# Reshaping a nanobody's contact with a YqcC family protein

The target was a bacterial YqcC family protein, and the sequence shown may be only one domain of it. The binder was a nanobody, a single antibody domain that reaches its target mainly through three loops, CDR1, CDR2 and CDR3. Each replacement was made on the best design so far, the parent sequence. The structures and the effects on binding described here were all computed; none was measured.

Target sequence: MTTRNPREQLEMIETELRHLGLLAGPIQPAEIVSSAFGMAAMSFEQWLVKVFLPRAYEASYKNQWPPQSQVGIAAIRNFDGQDEYASLVTLLCEFDQIAEAYSRQYATT

Starting nanobody sequence: EVQLQASGGGFVQPGGSLRLSCAASGYTSSIFAIGWFRQAPGKEREFVSAISSIWPIETYYADSVKGRFTISRDNSKNTVYLQMNSLRAEDTATYYCAPLYLTRSGFRPDESDYWGQGTQVTVSS

Structure prediction before any mutation:
Amino acid sequence: MTTRNPREQLEMIETELRHLGLLAGPIQPAEIVSSAFGMAAMSFEQWLVKVFLPRAYEASYKNQWPPQSQVGIAAIRNFDGQDEYASLVTLLCEFDQIAEAYSRQYATT
Amino acid sequence: EVQLQASGGGFVQPGGSLRLSCAASGYTSSIFAIGWFRQAPGKEREFVSAISSIWPIETYYADSVKGRFTISRDNSKNTVYLQMNSLRAEDTATYYCAPLYLTRSGFRPDESDYWGQGTQVTVSS
Repeated sequence: MTTRNPREQLEMIETELRHLGLLAGPIQPAEIVSSAFGMAAMSFEQWLVKVFLPRAYEASYKNQWPPQSQVGIAAIRNFDGQDEYASLVTLLCEFDQIAEAYSRQYATT
Repeated sequence: EVQLQASGGGFVQPGGSLRLSCAASGYTSSIFAIGWFRQAPGKEREFVSAISSIWPIETYYADSVKGRFTISRDNSKNTVYLQMNSLRAEDTATYYCAPLYLTRSGFRPDESDYWGQGTQVTVSS
């Protein structure tokens, strides 16, 4: 487990998304998705910004973590062979580890 | 690669209920969602419902089935269910489950492979 808590990790992810030009301005509330097939305009990068990041910040404030997180695996597959995204991929993989560790902490009775 | 198997179809009267199952096996770690699609004779395949495979977990419904169909997932059995209530004649179709991927070029179903055999649902008076 890294030394960062989940919120600190999300802040690093946000900074990298801004560095890559994928996020500008304030983080908006998570988009409500009405149709999986009709989402042709939502790329993986857009999903990270419009859905994942807002939901993950909500989780960080509520200490409500997923028992499994696979955003890092998805990032590896989506950015395979693209060095400019290597830092983002690393940060997302670390988030999966951190979130799962925190989920175990808060899931035990 | 993931292999999906749809089952649970049958004959029902209008207003009846059926529960479809989609059992997944194989490698699932890159799938964004598992979706249900249907195709009636002479019509294009259409989206019915989907549930996310990666967190955050969301459910999705076509307008034509909202309020009547419920999608759910049993992670212990690696199975997705579609509960179909208040069935109508226009719900008659072959139902397929398929992996859905979210890619850099947009959301796409994998057109090539993991739709399974489909399961027939027939709603007739």

Both chains are numbered sequentially from their first residue.

The site on the target combined helices with the loops beside them. Much of it was greasy: target residues A36, M39, A40, F44, W47 and F52 offered small hollows and aromatic faces. Charged and polar groups lay around them, notably R55, E45, Q70 and N78. In the starting model, binder W55 and P56 in CDR2 sat over the F52 and R55 region, binder E58 paired with target R55, and CDR3 ran along M39, F44 and W47.

## 1. R104→K

Binder R104, in CDR3, was a busy residue. It formed a salt bridge with target E45, lay against N78 and F79, and hydrogen-bonded to Q82 and Y85, while its backbone bonded to N78.

When R104→K was introduced, the complex with the target was predicted to be about as tight as before, so the parent sequence stayed as it was. K104 kept the salt bridge with E45 but lost the other contacts. The retained positive charge may have been the part that mattered.

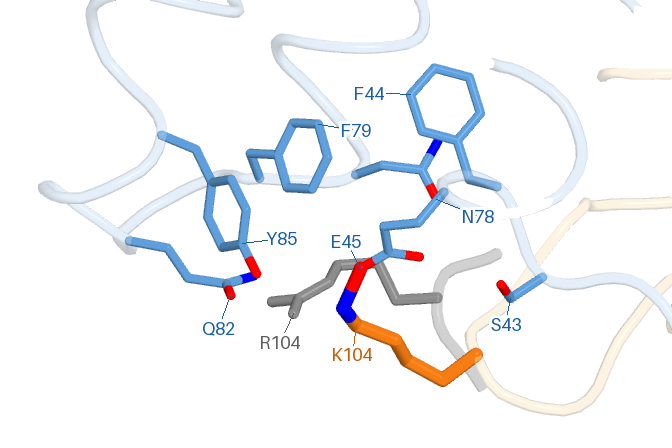
Close-up of R104→K, with the old side chain in gray, the new one in orange, and target residues S43, F44, E45, N78, F79, Q82 and Y85 in blue. The close-ups each come from a single predicted structure, whose polar contacts are dashed; the text follows the consensus of the predictions, so the two can differ.

## 2. S29→F

Binder S29, in CDR1, was a small residue resting against target I73. The replacement put a large aromatic ring there.

Change: S29→F. Expected effect on the binder's hold on the target: looser. The parent sequence was kept. The model could not place F29 with confidence, so its contacts say little. One plausible reading is that the ring was too bulky for a spot that had held a serine.

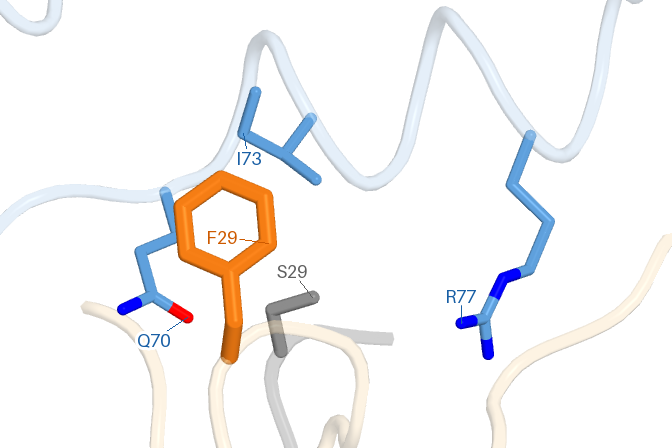
Close-up of S29→F, with target residues Q70, I73 and R77.

## 3. F107→L

Binder F107, in CDR3, packed against target M39. Leucine is also greasy, but smaller and not aromatic.

The F107→L variant of the binder was predicted to gain affinity, and it became the new parent sequence. L107 still packed against M39, and binder W55 picked up a contact with target R55. The more compact side chain probably suited this part of the surface better than the ring.

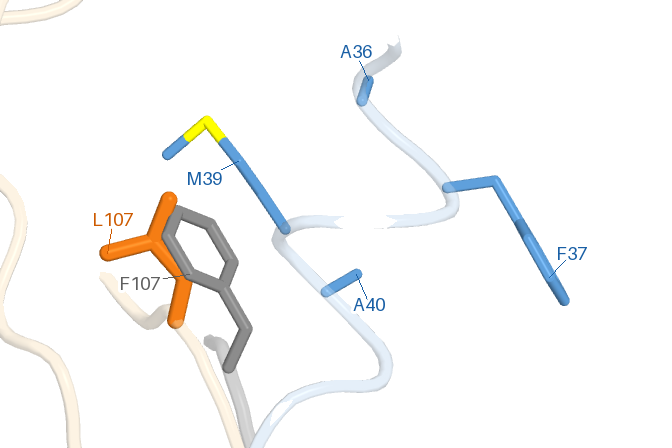
Close-up of F107→L, with target residues A36, F37, M39 and A40.

## 4. S105→D

Binder S105, also in CDR3, came near target A40 without making much of a contact. The replacement added a negative charge.

The predicted verdict on S105→D was essentially unchanged binding, and the parent sequence was not altered. D105 made no lasting contact with the target. A side chain with so little to touch probably has little influence, whatever its charge.

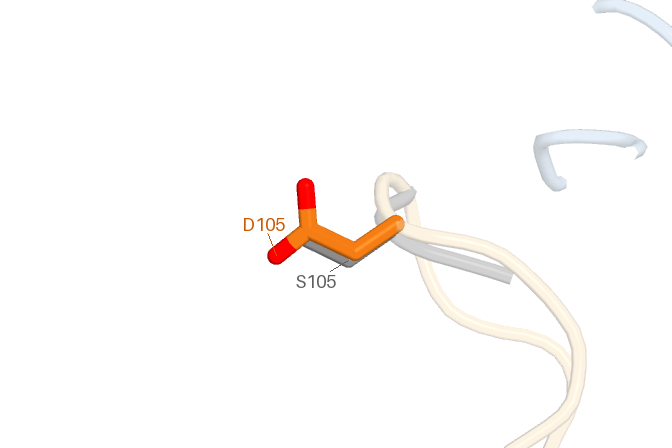
Close-up of S105→D, where no target residue is close enough to be drawn.

## 5. S30→L and L102→F

Two replacements were made together. Binder S30, in CDR1, was merely close to target R77. Binder L102, in CDR3, packed against S43, F44 and W47, and its backbone hydrogen-bonded to N78.

When S30→L and L102→F were introduced, the complex with the target was predicted to be tighter, and the pair was carried forward. L30 now packed against Q70, I73 and A74. F102 stayed on S43, F44 and W47 but gave up the bond to N78, and T103 lost its backbone pairing with F44. The added greasy and aromatic surface probably outweighed those losses, though this step cannot say which replacement did the work.

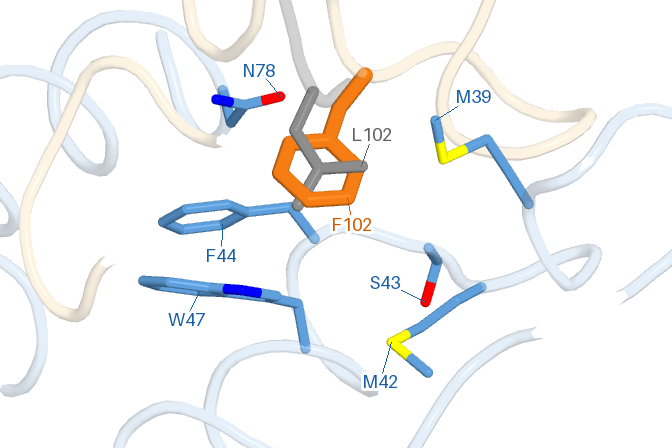
Close-up of L102→F, with target residues M39, M42, S43, F44, W47 and N78.

## 6. F32→W

Binder F32, in CDR1, packed against target W47. Tryptophan kept the aromatic character but was larger.

Change: F32→W. Modelled effect on the binder's hold on the target: looser. The parent sequence stayed in place. W32 still packed against W47, so the listed contacts do not explain the loss. The extra bulk may have been hard to accommodate.

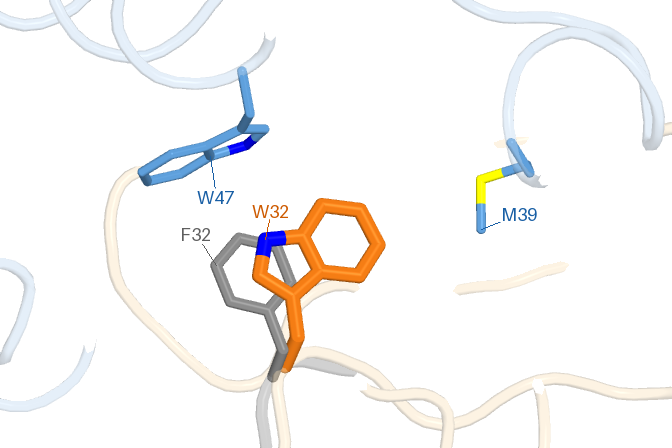
Close-up of F32→W, with target residues M39 and W47.

## 7. A50→I

Binder A50, in CDR2, sat near target M39 but was too short to do much there. Isoleucine extended the greasy side chain.

The A50→I variant of the binder was predicted to gain a great deal of affinity, and it became the parent sequence. I50 packed against both A36 and M39. Around it, F32 also reached M39, F47 shifted from M39 to A40, and the backbone of L30 bonded to R77. The likely reason is that the larger side chain filled space that alanine had left open.

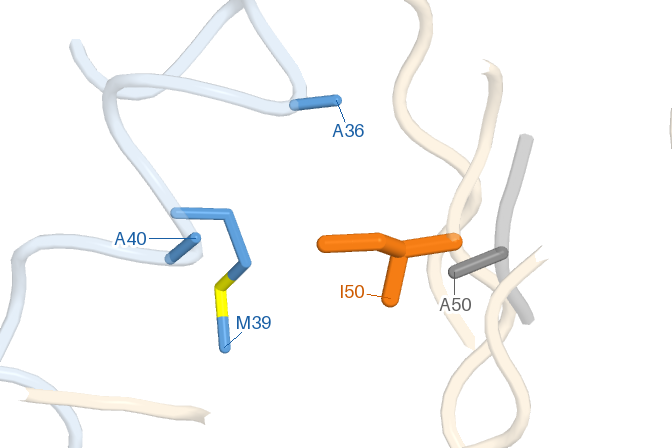
Close-up of A50→I, with target residues A36, M39 and A40.

## 8. L107→D and R108→K

Both replacements were in CDR3. Binder L107 packed against target M39 and A40 and paired with A40 backbone to backbone. The side chain of R108 hydrogen-bonded to the backbone of A40.

The predicted verdict on L107→D with R108→K was greatly reduced binding, and the pair was dropped. The binder shifted on the target. D107 held no steady contact, K108 was only close to A41, and L30 came away from Q70, I73 and A74. A charge in place of a greasy side chain beside M39 is a likely cause, but the two changes were not separated.

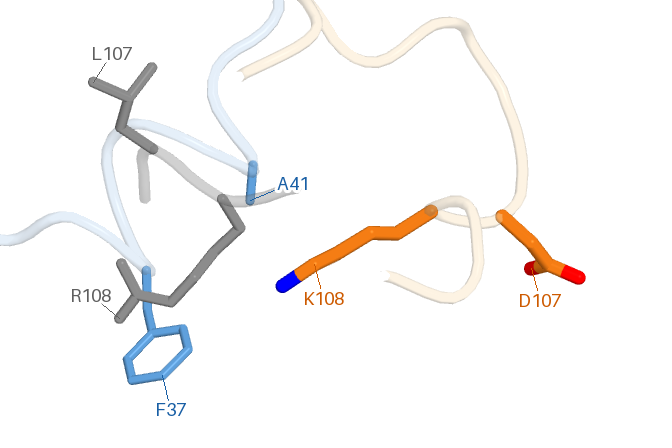
Close-up of L107→D and R108→K, with the old binder laid onto the new pose and target residues F37 and A41.

## 9. I50→E and L107→F

Binder I50 packed against target A36 and M39, and L107 against M39 and A40, with its backbone pairing to A40. One replacement brought in a charge, the other a larger ring.

When I50→E and L107→F were introduced, the complex with the target was predicted to be much weaker, and the parent sequence was retained. The pose moved again. E50 was left near V33, F107 had no steady contact, and L30 lost its packing on Q70, I73 and A74. Glutamate was probably a poor match for the greasy A36 and M39, though the blame cannot be divided.

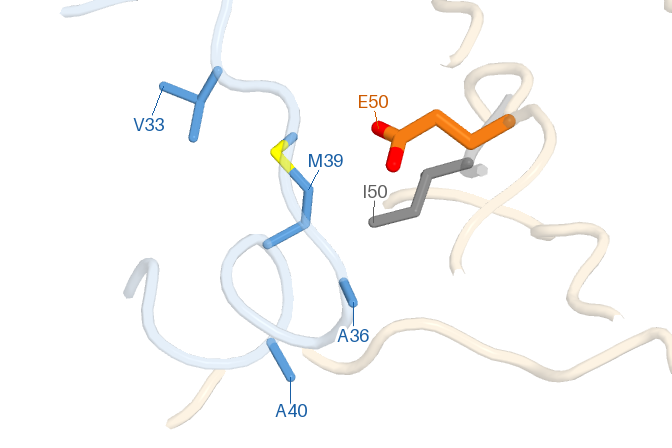
Close-up of I50→E, with target residues V33, A36, M39 and A40.

## 10. I50→L and G106→V

Binder I50 still held target A36 and M39. Binder G106, in CDR3, passed close to A40, A41 and M42 without firm contact. Leucine kept the size and greasiness at 50, while valine added a branched side chain at 106.

Change: I50→L and G106→V. Predicted effect on the binder's hold on the target: far looser. Neither was kept. The binder shifted, L50 packed on I32 instead, V106 touched nothing steadily, and L30 lost Q70, I73 and A74. A new salt bridge between R104 and E45 did not make up for this. Crowding at the former glycine is one possible cause, but the pairing leaves it open.

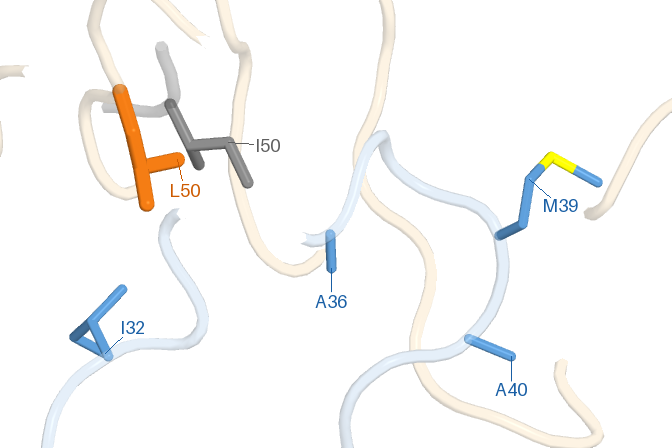
Close-up of I50→L, with target residues I32, A36, M39 and A40.

## 11. L30→S and F102→L

This step put back the two starting residues at these positions. Binder L30 packed against target Q70, I73, A74 and R77, with a backbone bond to R77. Binder F102 packed against M42, S43, F44 and W47.

The L30→S, F102→L variant of the binder was predicted to lose a great deal of affinity, and the parent sequence stood. S30 was merely near I73. L102 touched M39, S43, F44 and W47, and its backbone regained the bond to N78. The loss of greasy surface at 30 and of the ring at 102 could each have contributed.

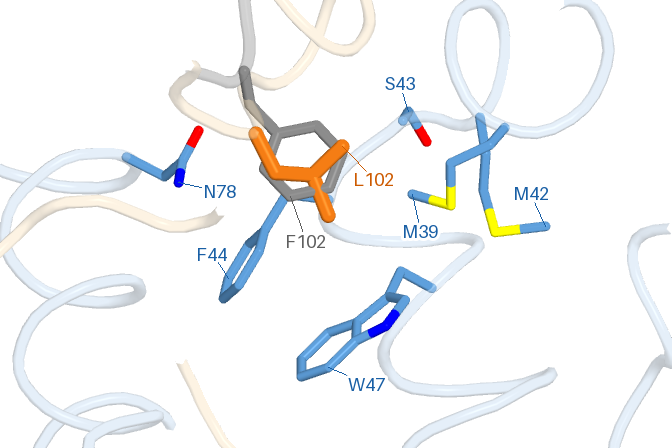
Close-up of F102→L, with target residues M39, M42, S43, F44, W47 and N78.

## 12. L107→Y

Here binder L107, with its packing on target M39 and A40 and its backbone pairing to A40, was changed alone. Tyrosine is larger and carries a polar hydroxyl.

The predicted verdict on L107→Y was greatly reduced binding, so the parent sequence remained. The pose shifted, Y107 had no steady contact, and L30 lost Q70, I73 and A74. The likeliest reason is size: a bulky ring did not settle where leucine had.

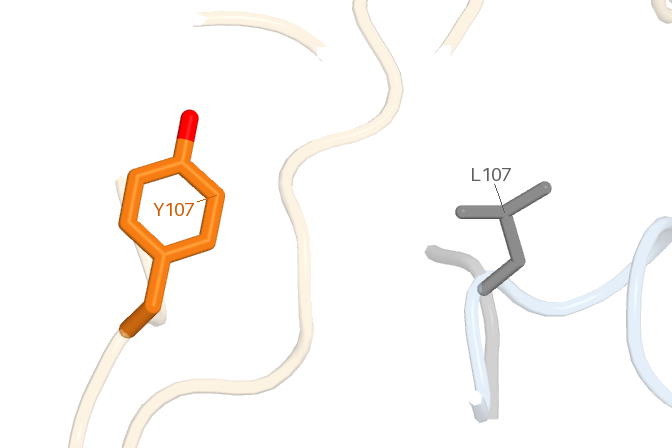
Close-up of L107→Y, with the old binder laid onto the new pose and no target residue close enough to be drawn.

## 13. I50→A and F102→W

Binder I50 packed against target A36 and M39, and F102 against M42, S43, F44 and W47. The first side chain was shortened and the second enlarged.

When I50→A and F102→W were introduced, the complex with the target was predicted to be much weaker, and both were set aside. A50 made no steady contact, whereas W102 kept all of its predecessor's contacts and added N78. The lost greasy contact at 50 probably accounts for much of the result, but the effect of tryptophan remains unknown.

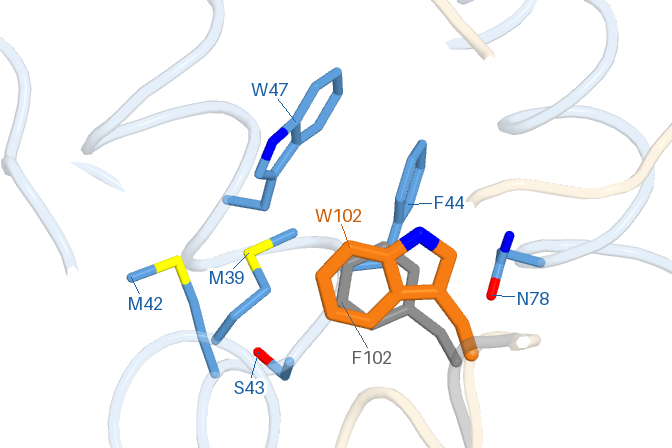
Close-up of F102→W, with target residues M39, M42, S43, F44, W47 and N78.

## 14. I54→Q and P56→F

Both positions lie in CDR2. Binder I54 packed against target Q70, and P56 against W47, F52 and R55.

Change: I54→Q and P56→F. Computed effect on the binder's hold on the target: far looser. The parent sequence was unchanged. Q54 gained hydrogen bonds to Q70, and F56 packed on W47, V51 and R55, but the pose shifted. W55 moved toward W65 and S69, and L30 lost A74 and its bond to R77. The larger ring at 56 may have disturbed the loop, although the pair was never separated.

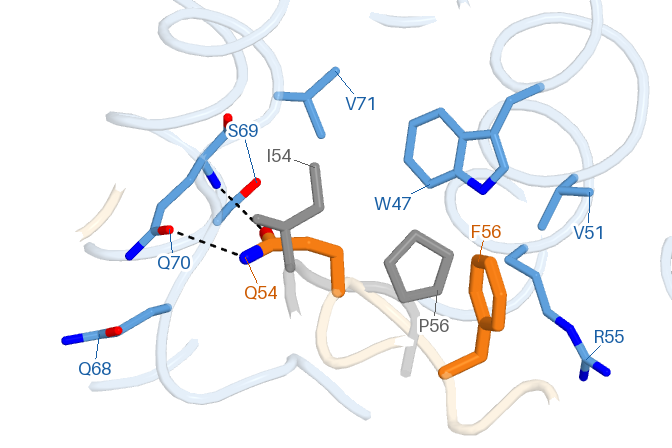
Close-up of I54→Q and P56→F, with target residues W47, V51, R55, Q68, S69, Q70 and V71.

## 15. F102→L

Binder F102, packed against target M42, S43, F44 and W47, was now replaced alone.

The F102→L variant of the binder was predicted to lose a great deal of affinity, and F102 stayed. L102 still packed on S43, F44 and W47, and polar contacts were even gained: its backbone bonded to N78, T103 paired with F44, and R104 formed a salt bridge with E45. An aromatic ring probably suits F44 and W47 better than leucine does.

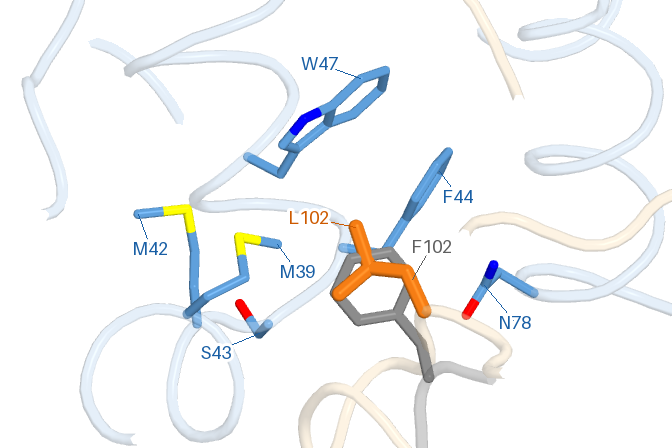
Close-up of F102→L, tested alone, with target residues M39, M42, S43, F44, W47 and N78.

## 16. G106→N

Binder G106 lay close to target A40, A41 and M42. Asparagine gave this position a polar side chain.

The predicted verdict on G106→N was greatly reduced binding, and glycine was retained. N106 found no steady contact, the pose shifted, and L30 lost Q70, I73 and A74. There was probably no room for a side chain here.

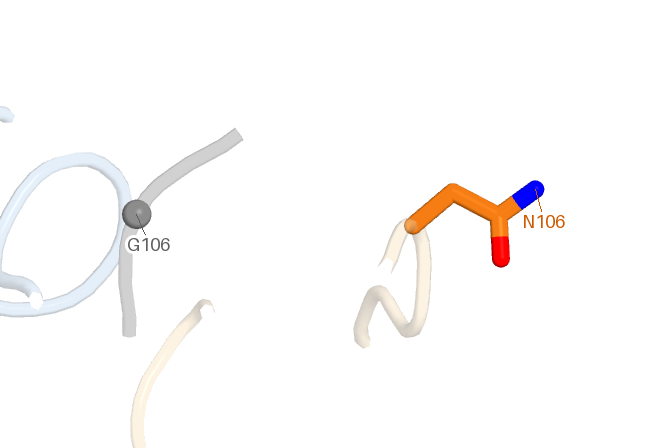
Close-up of G106→N, with the old binder laid onto the new pose and no target residue close enough to be drawn.

## 17. E58→W

Binder E58, in CDR2, packed against target R55 and formed a salt bridge with it. Tryptophan removed the charge and added bulk.

When E58→W was introduced, the complex with the target was predicted to be much weaker, and the parent sequence was kept. W58 was only close to R55. Nearby, F32 lost M39, F47 lost A40 and I50 lost A36. Losing the negative charge opposite R55 is the likely cause.

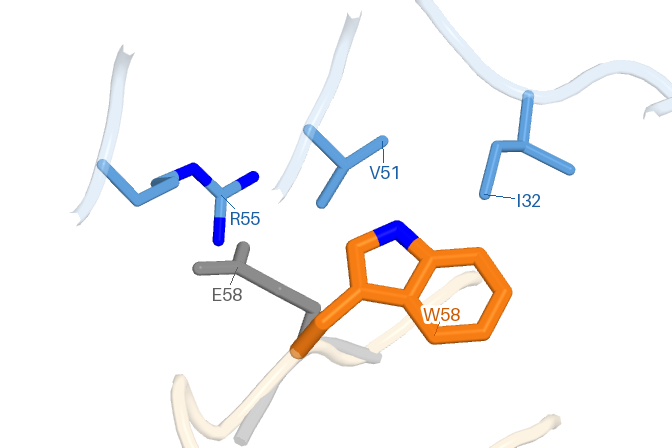
Close-up of E58→W, with target residues I32, V51 and R55.

## 18. F32→K

Binder F32 packed against target M39 and W47. Lysine replaced its ring with a long, positively charged side chain.

Change: F32→K. Predicted effect on the binder's hold on the target: far looser. The replacement was not adopted. K32 hydrogen-bonded to the backbone of M39 and A40 but no longer packed on W47. The pose shifted, and L30 lost Q70, I73 and A74. The new bonds probably could not repay the loss of an aromatic ring beside W47.

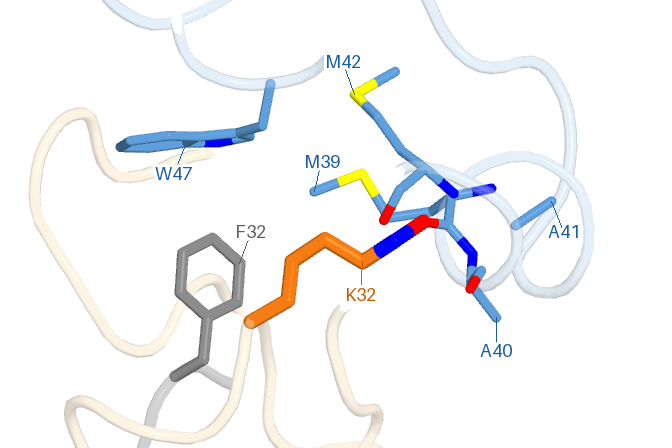
Close-up of F32→K, with target residues M39, A40, A41, M42 and W47.

## The best design

The best design carried S30→L, A50→I, L102→F and F107→L, and was predicted to bind far more tightly than the starting nanobody.

Best nanobody sequence: EVQLQASGGGFVQPGGSLRLSCAASGYTSLIFAIGWFRQAPGKEREFVSIISSIWPIETYYADSVKGRFTISRDNSKNTVYLQMNSLRAEDTATYYCAPLYFTRSGLRPDESDYWGQGTQVTVSS

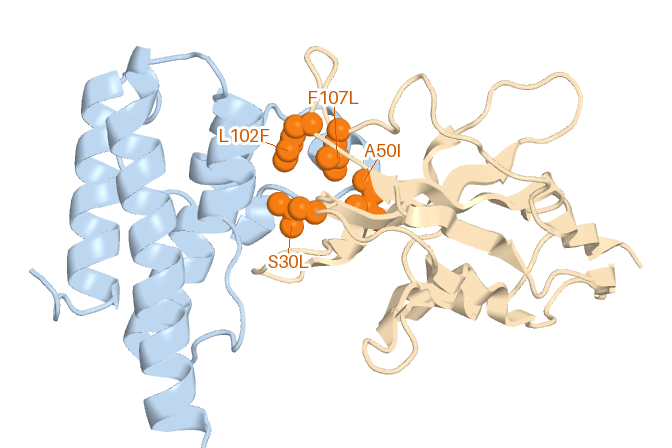
The whole complex, with the target in pale blue, the binder in pale orange, and the side chains that differ from the start shown as orange spheres.

## What this target wants from a binder

The predictions favored a greasy, closely fitted center. At binder position 50, isoleucine against A36 and M39 was far better than alanine; leucine and glutamate also did badly, but only alongside other changes. At 107, leucine was preferred to phenylalanine and tyrosine, which argues against large rings there, and aspartate failed in a pair.

Aromatic rings were favored near W47. Phenylalanine at 102 clearly beat leucine, while tryptophan there was never tested alone. At 32, phenylalanine did better than tryptophan and much better than lysine. Leucine at 30 looks useful against Q70, I73 and A74, but it was only ever changed together with position 102.

Charge helped where it had a partner. Glutamate at 58 suited R55, and either arginine or lysine served at 104, near E45.

Some positions called for restraint. Glycine at 106 is best left alone, serine at 29 was preferred to phenylalanine, and position 105 seemed indifferent to aspartate. Changing 54 and 56 together was harmful, with the culprit unresolved. The main things to avoid are side chains at 106, large rings or charge at 107, and new polar bonds bought at the price of greasy packing.